A lone tyrosine stands at one end of the binding site on this target, the organic hydroperoxide resistance transcriptional regulator from Pseudovibrio. Beyond it run a helical stripe of arginines and lysines and a patch rich in threonine and valine.

Target sequence: MHGNDCIFYLLSRSARRSARFYKKQLEGLGLTPVQSMVLQALALQDGCTTSQLSKASELDNATLTGVLDRLSPAGYLERRASPEDRRTQHILLTEQGRSIASLLDSLTEDANSKFLSGLNDDDKDELKAFLRRF

Starting minibinder, 83 residues: PTPEEKIDAMEIAIDVLDNLINAYPDTGKPVDPEEMAAALAVIADVVENTDGFSPEQKAFVEELKDYTIRQLARLAKAEAEAQ

A model of the two together, with the target as the first chain:
Amino acid sequence: MHGNDCIFYLLSRSARRSARFYKKQLEGLGLTPVQSMVLQALALQDGCTTSQLSKASELDNATLTGVLDRLSPAGYLERRASPEDRRTQHILLTEQGRSIASLLDSLTEDANSKFLSGLNDDDKDELKAFLRRF
Amino acid sequence: PTPEEKIDAMEIAIDVLDNLINAYPDTGKPVDPEEMAAALAVIADVVENTDGFSPEQKAFVEELKDYTIRQLARLAKAEAEAQ
């Protein structure tokens, strides 16, 4: 079984192309994919602890701390120590952080449409249906 | 290797480069220069050797080259901002 006839090859190539396509959409915002994911997760769970965010994002604490250290000066979030335990931090989106998270949701929807633009609507639905069966 | 195989190798190298570049702003850890150089060597080799590629393939290689240049510019900006 050769390249274009091998499902493992086709899926790997498609995954790389889709990941590159998504990263390209983020270039105008100055955000990495991980930074974008953290902002979107916070929009769903504002005020969560660093530990809760680490679990939700599947990031280790060092990586998450680095992401938060870059997003805070950018004006997207604030960290506040818990009154009950000063080692526990709560992460709150600013108004600007909520706005960028909403924009990221819109970009994700638009990117989905553009990435599949070579297919008509029926073929898009059929492709997604087939991929869900794996 | 065929033009298709060369383009596949280039895309794999770009994915490696992307992962290195995107990890730096998130972790602050320096990019491994040996991994960076290996990925760039594959990319440069394809850019420089497009004899026998179709016009569509040449246009796609140019698109991949432009994308690579923009990612390197993002890394340079991130490194400057970390100082």

Every structure and outcome here is computed, and none is measured. Each variant is built on and compared with the incumbent, the best design so far. Changed residues always belong to the binder, and the residues they touch to the target.

## Variant 1: two tyrosines

Binder Glu11 forms salt bridges with target Arg17 and Arg20, while Asp26 hydrogen-bonds to Thr32 and Gln35. What happens with Glu11→Tyr and Asp26→Tyr?

The pair is predicted to be severely damaging, and no reliable complex emerges. Bulky neutral rings probably cannot replace these polar contacts, though either change could be responsible.

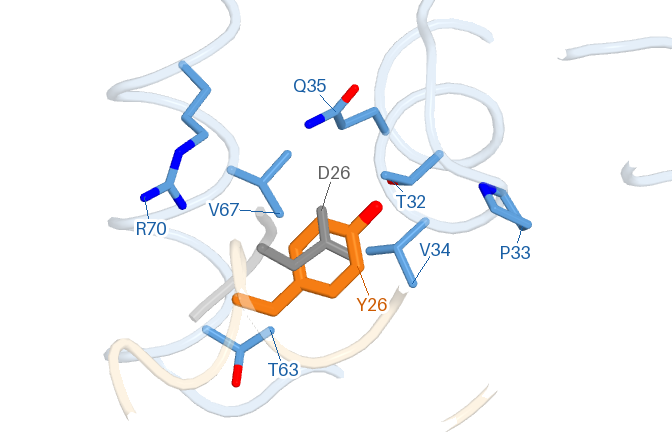
Asp26→Tyr laid onto the earlier pose near target Thr32, Val34 and Gln35, with the old side chain gray, the new one orange and target residues blue. Each close-up shows one of several predicted models, with close polar atoms joined by dashes; a bond that most other predictions lack is treated as absent in the text.

## Variant 2: length and charge

What if Glu11→Asp shortens the partner of Arg17 and Arg20, while Arg70→Glu reverses a charge that pairs with target Glu27 and lies near Lys24?

The prediction is heavily damaging, leaving the binder's placement uncertain. The new glutamate may repel Glu27, and the shorter acid may suit the arginines less well.

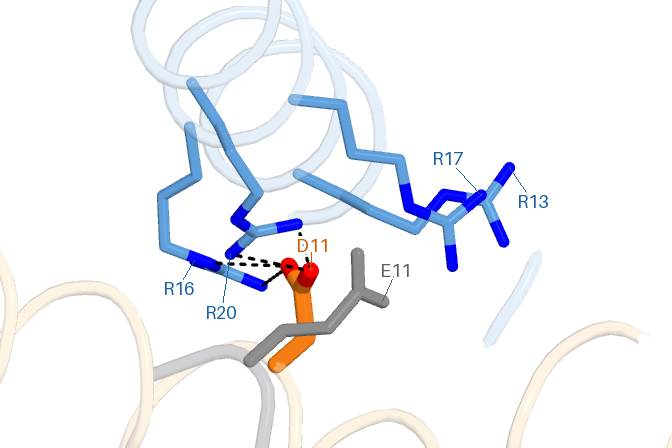
Glu11→Asp beside target Arg13, Arg16, Arg17 and Arg20.

## Variant 3: a ring in, a ring out

Asp26 nestles against target Thr32, Val34 and Val67, and Phe60 in the binder's third helix rests on Arg17. How do Asp26→Trp and Phe60→Asp fare?

They are predicted to be very damaging. No dependable pose is available to explain why, but tryptophan may be too large for the space that aspartate fills.

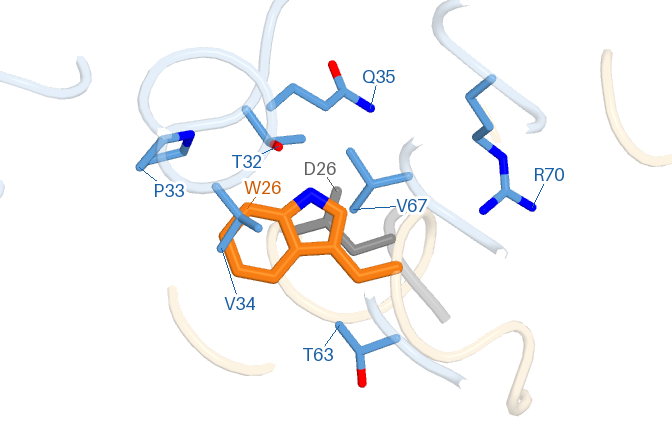
Asp26→Trp laid onto the earlier pose, among target Thr32, Val34 and Val67.

## Variant 4: the end of the first helix

Pro25 touches Thr32 and makes a backbone hydrogen bond to target Arg70, while Asp26 bonds to Thr32 and Gln35. What do Pro25→Met and Asp26→Asn do?

They are predicted to be advantageous, and this variant becomes the incumbent. Met25 keeps proline's contacts, while Asn26 gives up Gln35 and gains a backbone-to-backbone hydrogen bond with Val67. Binder Asn22 and Gln71 now bond to Lys23, and Thr27 meets Thr63. The helix end may be settling more snugly, though neither change can be credited alone.

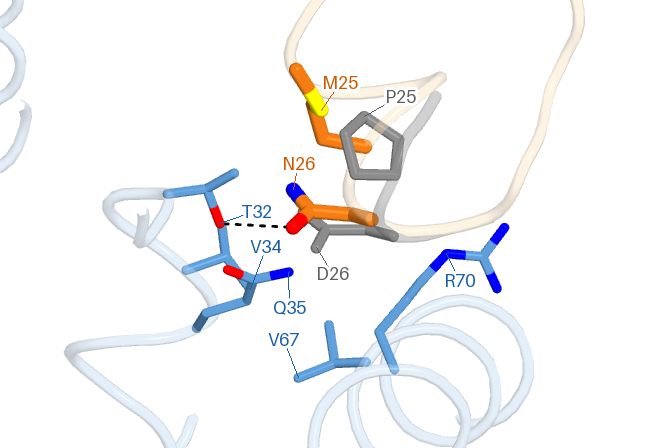
Pro25→Met and Asp26→Asn with target Thr32, Val67 and Arg70.

## Variant 5: along the first helix

Can Glu11→Tyr and Asn22→Val substitute for the salt bridges to Arg17 and Arg20 and the hydrogen bond to Lys23, respectively?

The changes are predicted to be severely damaging, with no trustworthy docking. Removing polar partners from the target's positive stripe is a likely cause.

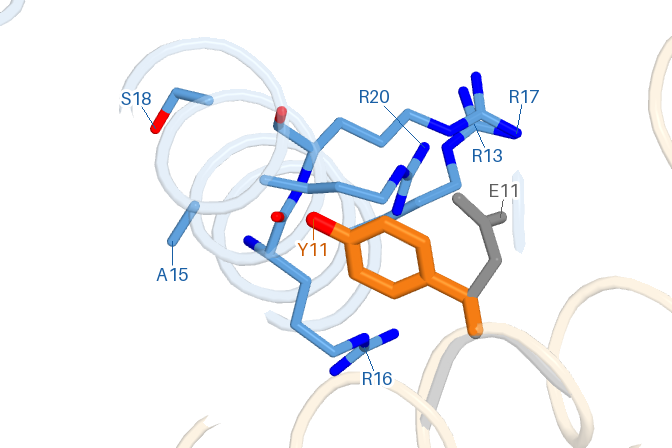
Glu11→Tyr laid onto the earlier pose, beside target Arg16, Arg17 and Arg20.

## Variant 6: two amides

Asn22 and Gln71 both hydrogen-bond to target Lys23, and Gln71 also bonds to Glu27. What follows from Asn22→Thr and Gln71→Asn?

A strongly damaging result is predicted. Thr22 touches Thr32 instead, and Asn71 has no lasting contact. The replacements probably lack the necessary reach, and new contacts from binder Asp8 and Tyr24 do not compensate.

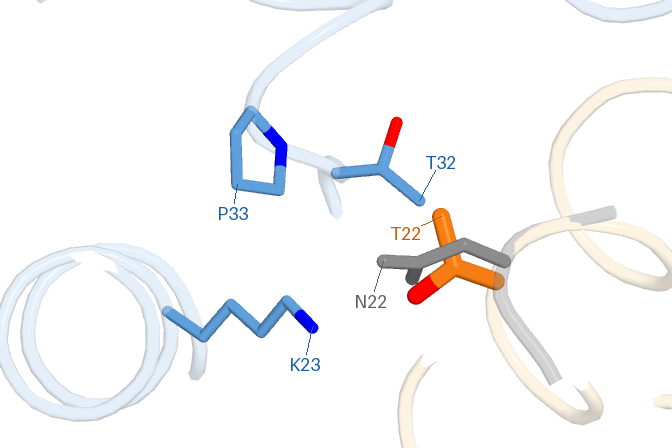
Asn22→Thr near target Lys23, Thr32 and Pro33.

## Variant 7: either side of Asn26

Met25 lies against target Thr32, and Thr27 against Thr63. How does this patch receive Met25→Tyr and Thr27→His?

The pair is predicted to be damaging. Both rings keep those partners, while binder Gln71 loses its bond to Lys23 and Tyr24 gains a backbone bond to target Arg70. These contacts do not clearly explain the decline.

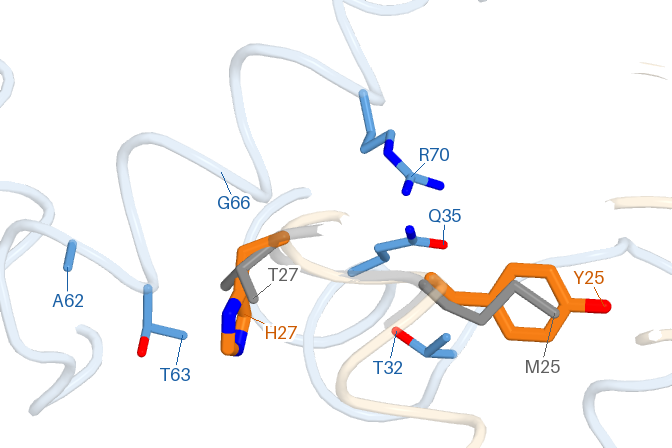
Met25→Tyr and Thr27→His with target Thr32, Thr63 and Arg70.

## Variant 8: positions 8 and 67

Asp8 hydrogen-bonds to the site's lone tyrosine, Tyr9, and binder Tyr67 leans on Arg20. What comes of Asp8→Met and Tyr67→Ser?

Together they are predicted to be highly damaging, and the binder finds no convincing position. Plausibly, methionine cannot supply the hydrogen bond and serine is too small to cover the arginine.

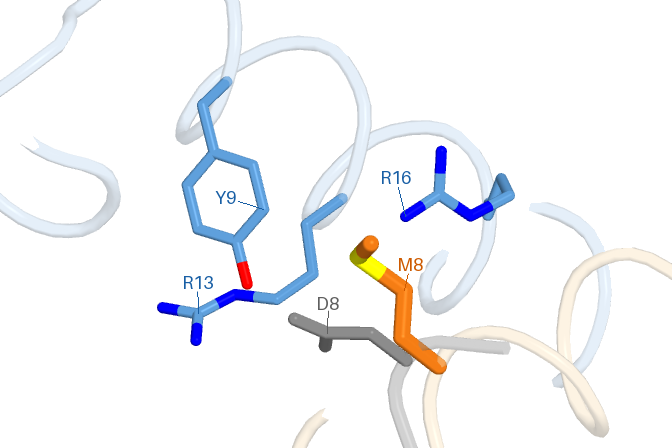
Asp8→Met beside target Tyr9, Arg13 and Arg16.

## Variant 9: like for like

With Asp15 resting on target Arg16 and Phe60 on Arg17, what is the effect of Asp15→Glu and Phe60→Leu?

They are predicted to be tolerated, with no clear gain, so the incumbent stays. Glu15 still meets Arg16, Leu60 only grazes Arg17, and binder Gln71 loses its bond to Lys23. The ring at position 60 appears dispensable.

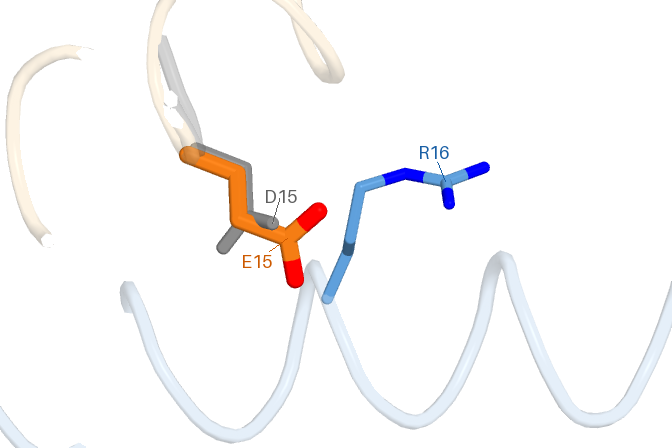
Asp15→Glu against target Arg16.

## Variant 10: an acid in, an acid out

Asn26 bonds to Thr32 and the backbone of Val67, whereas Glu63 merely brushes Lys24. Where do Asn26→Asp and Glu63→Ala lead?

This combination is predicted to be damaging. Asp26 keeps those bonds and adds one to Gln35, but Ala63 makes no stable contact, and binder Asn22 and Gln71 lose their bonds to Lys23. The cost may lie around the lysines more than at position 26.

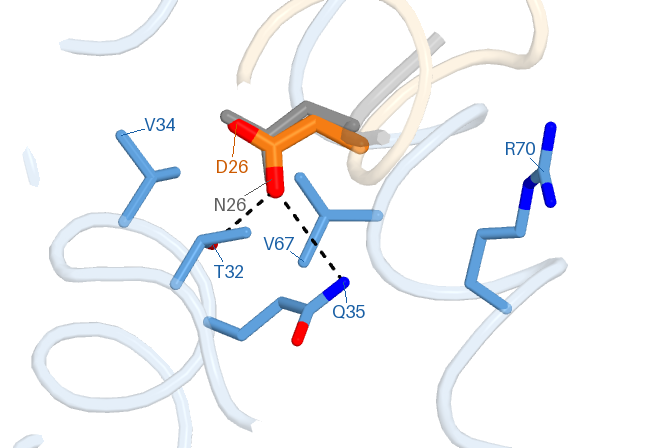
Asn26→Asp among target Thr32, Val34, Gln35 and Val67.

## Variant 11: the second and third helices

Asp45 in the second helix has no regular target partner, and Arg74 in the third sits near Lys23. What about Asp45→Ser and Arg74→Met?

The prediction is advantageous, and both changes pass into the new incumbent. Met74 lies against Glu27, and the backbone of binder Met25 gains a bond to Gln35. Since Ser45 stays out of contact, relief of repulsion with Lys23 is the likelier explanation, although the changes are not tested separately.

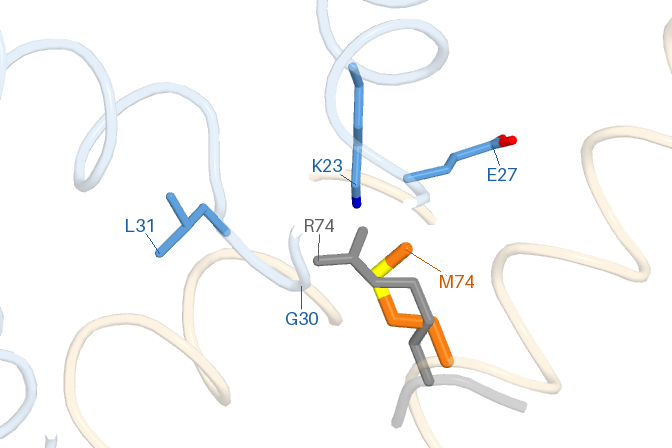
Arg74→Met near target Lys23, Glu27 and Gly30.

## Variant 12: one larger, one smaller

Met25 touches target Thr32, while Tyr67 spans Arg20 and Lys24. How do Met25→Trp and Tyr67→Asn turn out?

They are predicted to be severely damaging. Trp25 stays on Thr32, but Asn67 scarcely reaches Lys24, and binder Asp18 and Met74 lose their packing against Lys23 and Glu27. Removing the ring that covers the long basic side chains may loosen the whole region.

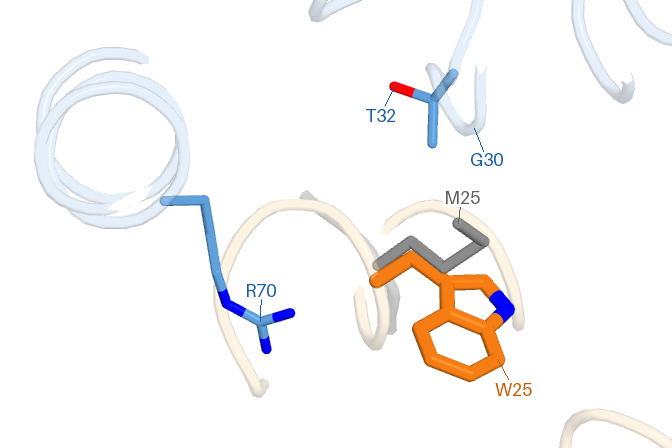
Met25→Trp beside target Gly30, Thr32 and Arg70.

## Variant 13: positions 18 and 74

What happens when Asp18→Tyr replaces a salt-bridge partner of Lys23, and Met74→Asn alters the residue lying against Glu27?

The effect is predicted to be strongly damaging. Tyr18 touches Lys23 and Pro33, Asn74 hardly meets Glu27, and binder Asn22 loses its bond to Lys23. The ring's added surface apparently cannot repay the lost charge pairing and neighbouring contacts.

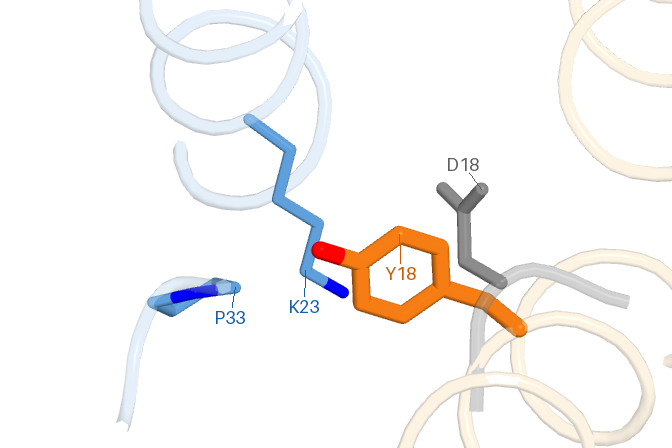
Asp18→Tyr with target Lys23 and Pro33.

## Variant 14: positions 11 and 25

Glu11 lies along Arg17 as well as pairing with it and Arg20, and Met25 rests on Thr32. What do Glu11→Asp and Met25→His bring?

They are predicted to be damaging. His25 preserves methionine's contacts. Asp11 keeps the salt bridges and even adds one with Arg16, but no longer lies along Arg17. Glutamate's extra length may matter more than an extra charged partner, though histidine could share the blame.

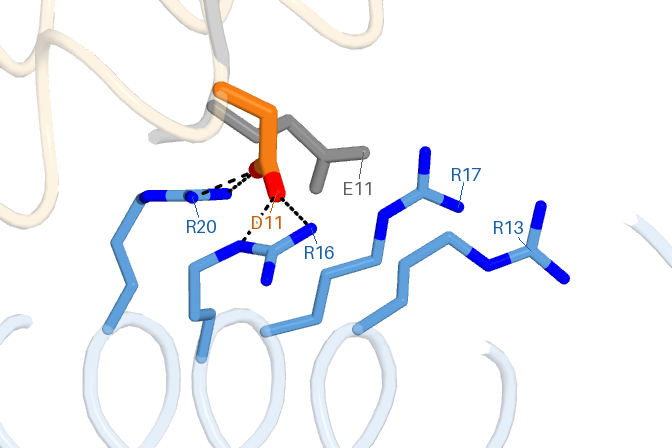
Glu11→Asp among target Arg16, Arg17 and Arg20.

## Variant 15: an acid and a ring

Asn26 hydrogen-bonds to target Thr32 and Val67, and Gln71 to Glu27. How do Asn26→Asp and Gln71→Tyr compare?

They are predicted to be tolerated, about level with the incumbent, which is retained. Asp26 keeps its bonds, and Tyr71 lies across Lys23 and Glu27. Binder Asn22 loses its bond to Lys23, but Asp15 gains a salt bridge there and Met74 reaches Gly30. These gains may offset the lost hydrogen bonds.

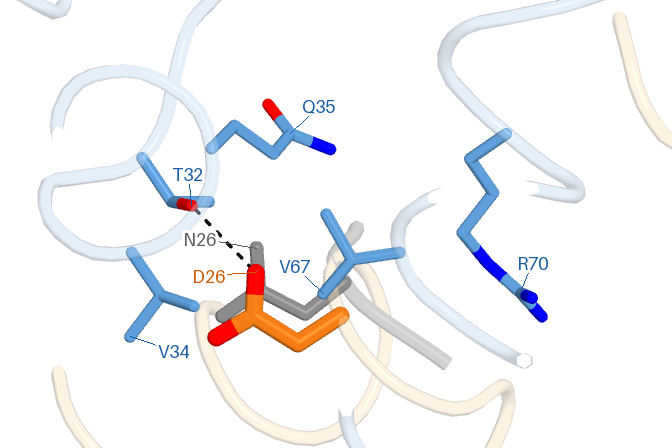
Asn26→Asp near target Thr32, Val34 and Val67.

## Variant 16: trading places

Glu11 pairs with Arg17 and Arg20, while Tyr67 covers Arg20 and Lys24. What if they exchange identities through Glu11→Tyr and Tyr67→Glu?

The exchange is predicted to be heavily damaging, and the binder shifts. Tyr11 meets Tyr9, which binder Asp8 abandons, and Glu67 forms salt bridges with Arg16 and Arg20. Net charge is unchanged, which suggests that the placement of acid and ring matters.

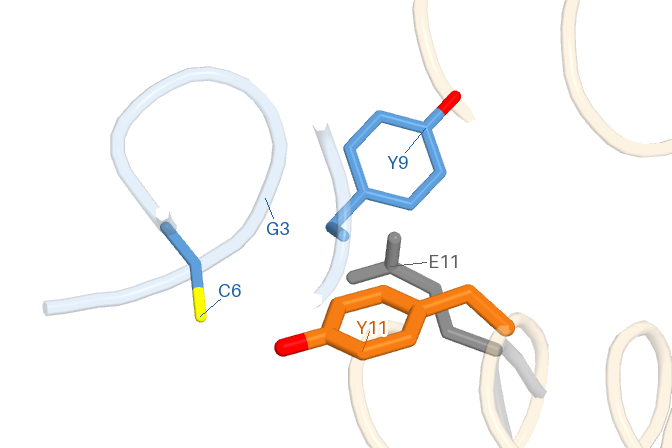
Glu11→Tyr with the old binder laid onto the new pose, near target Gly3, Cys6 and Tyr9.

## What the predictions favor

The best design is variant 11, which carries Pro25→Met, Asp26→Asn, Asp45→Ser and Arg74→Met. It is predicted to be far better than the start, with a confidently modelled interface.

Final sequence: PTPEEKIDAMEIAIDVLDNLINAYMNTGKPVDPEEMAAALAVIASVVENTDGFSPEQKAFVEELKDYTIRQLAMLAKAEAEAQ

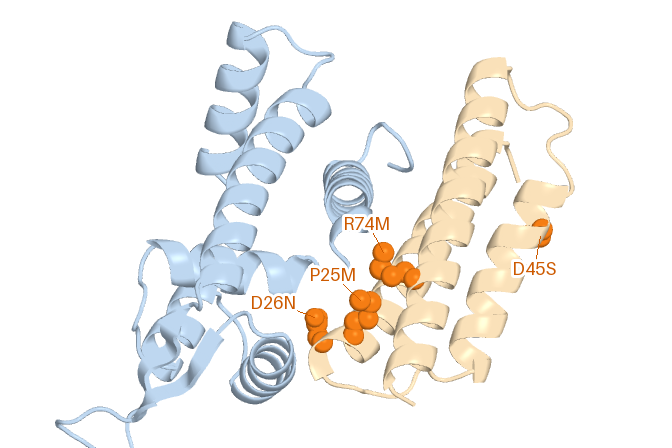
The final complex, with the target pale blue, the binder pale orange and side chains that differ from the start as orange spheres.

Because changes come in pairs, lessons about single positions are inferences. Along the binder's first helix, the predictions favor well-placed polar partners: Asp8 for target Tyr9 and Arg16, the long acid Glu11 for Arg17 and Arg20, and Asp18 and Asn22 for Lys23. At the helix end, they favor flexible Met25 on Thr32 and a compact asparagine or aspartate at 26 beside Val67.

On the third helix, they favor aromatic Tyr67 across Arg20 and Lys24, with binder Arg70, a far-reaching glutamine or tyrosine at 71, and uncharged Met74 gathered around target Glu27. Binder positions 15 and 60 accept conservative changes. The predictions argue against rings at 11, 18, 25 or 26, shorter side chains at 11, 67 or 71, and charges that face their like at target Lys23 or Glu27.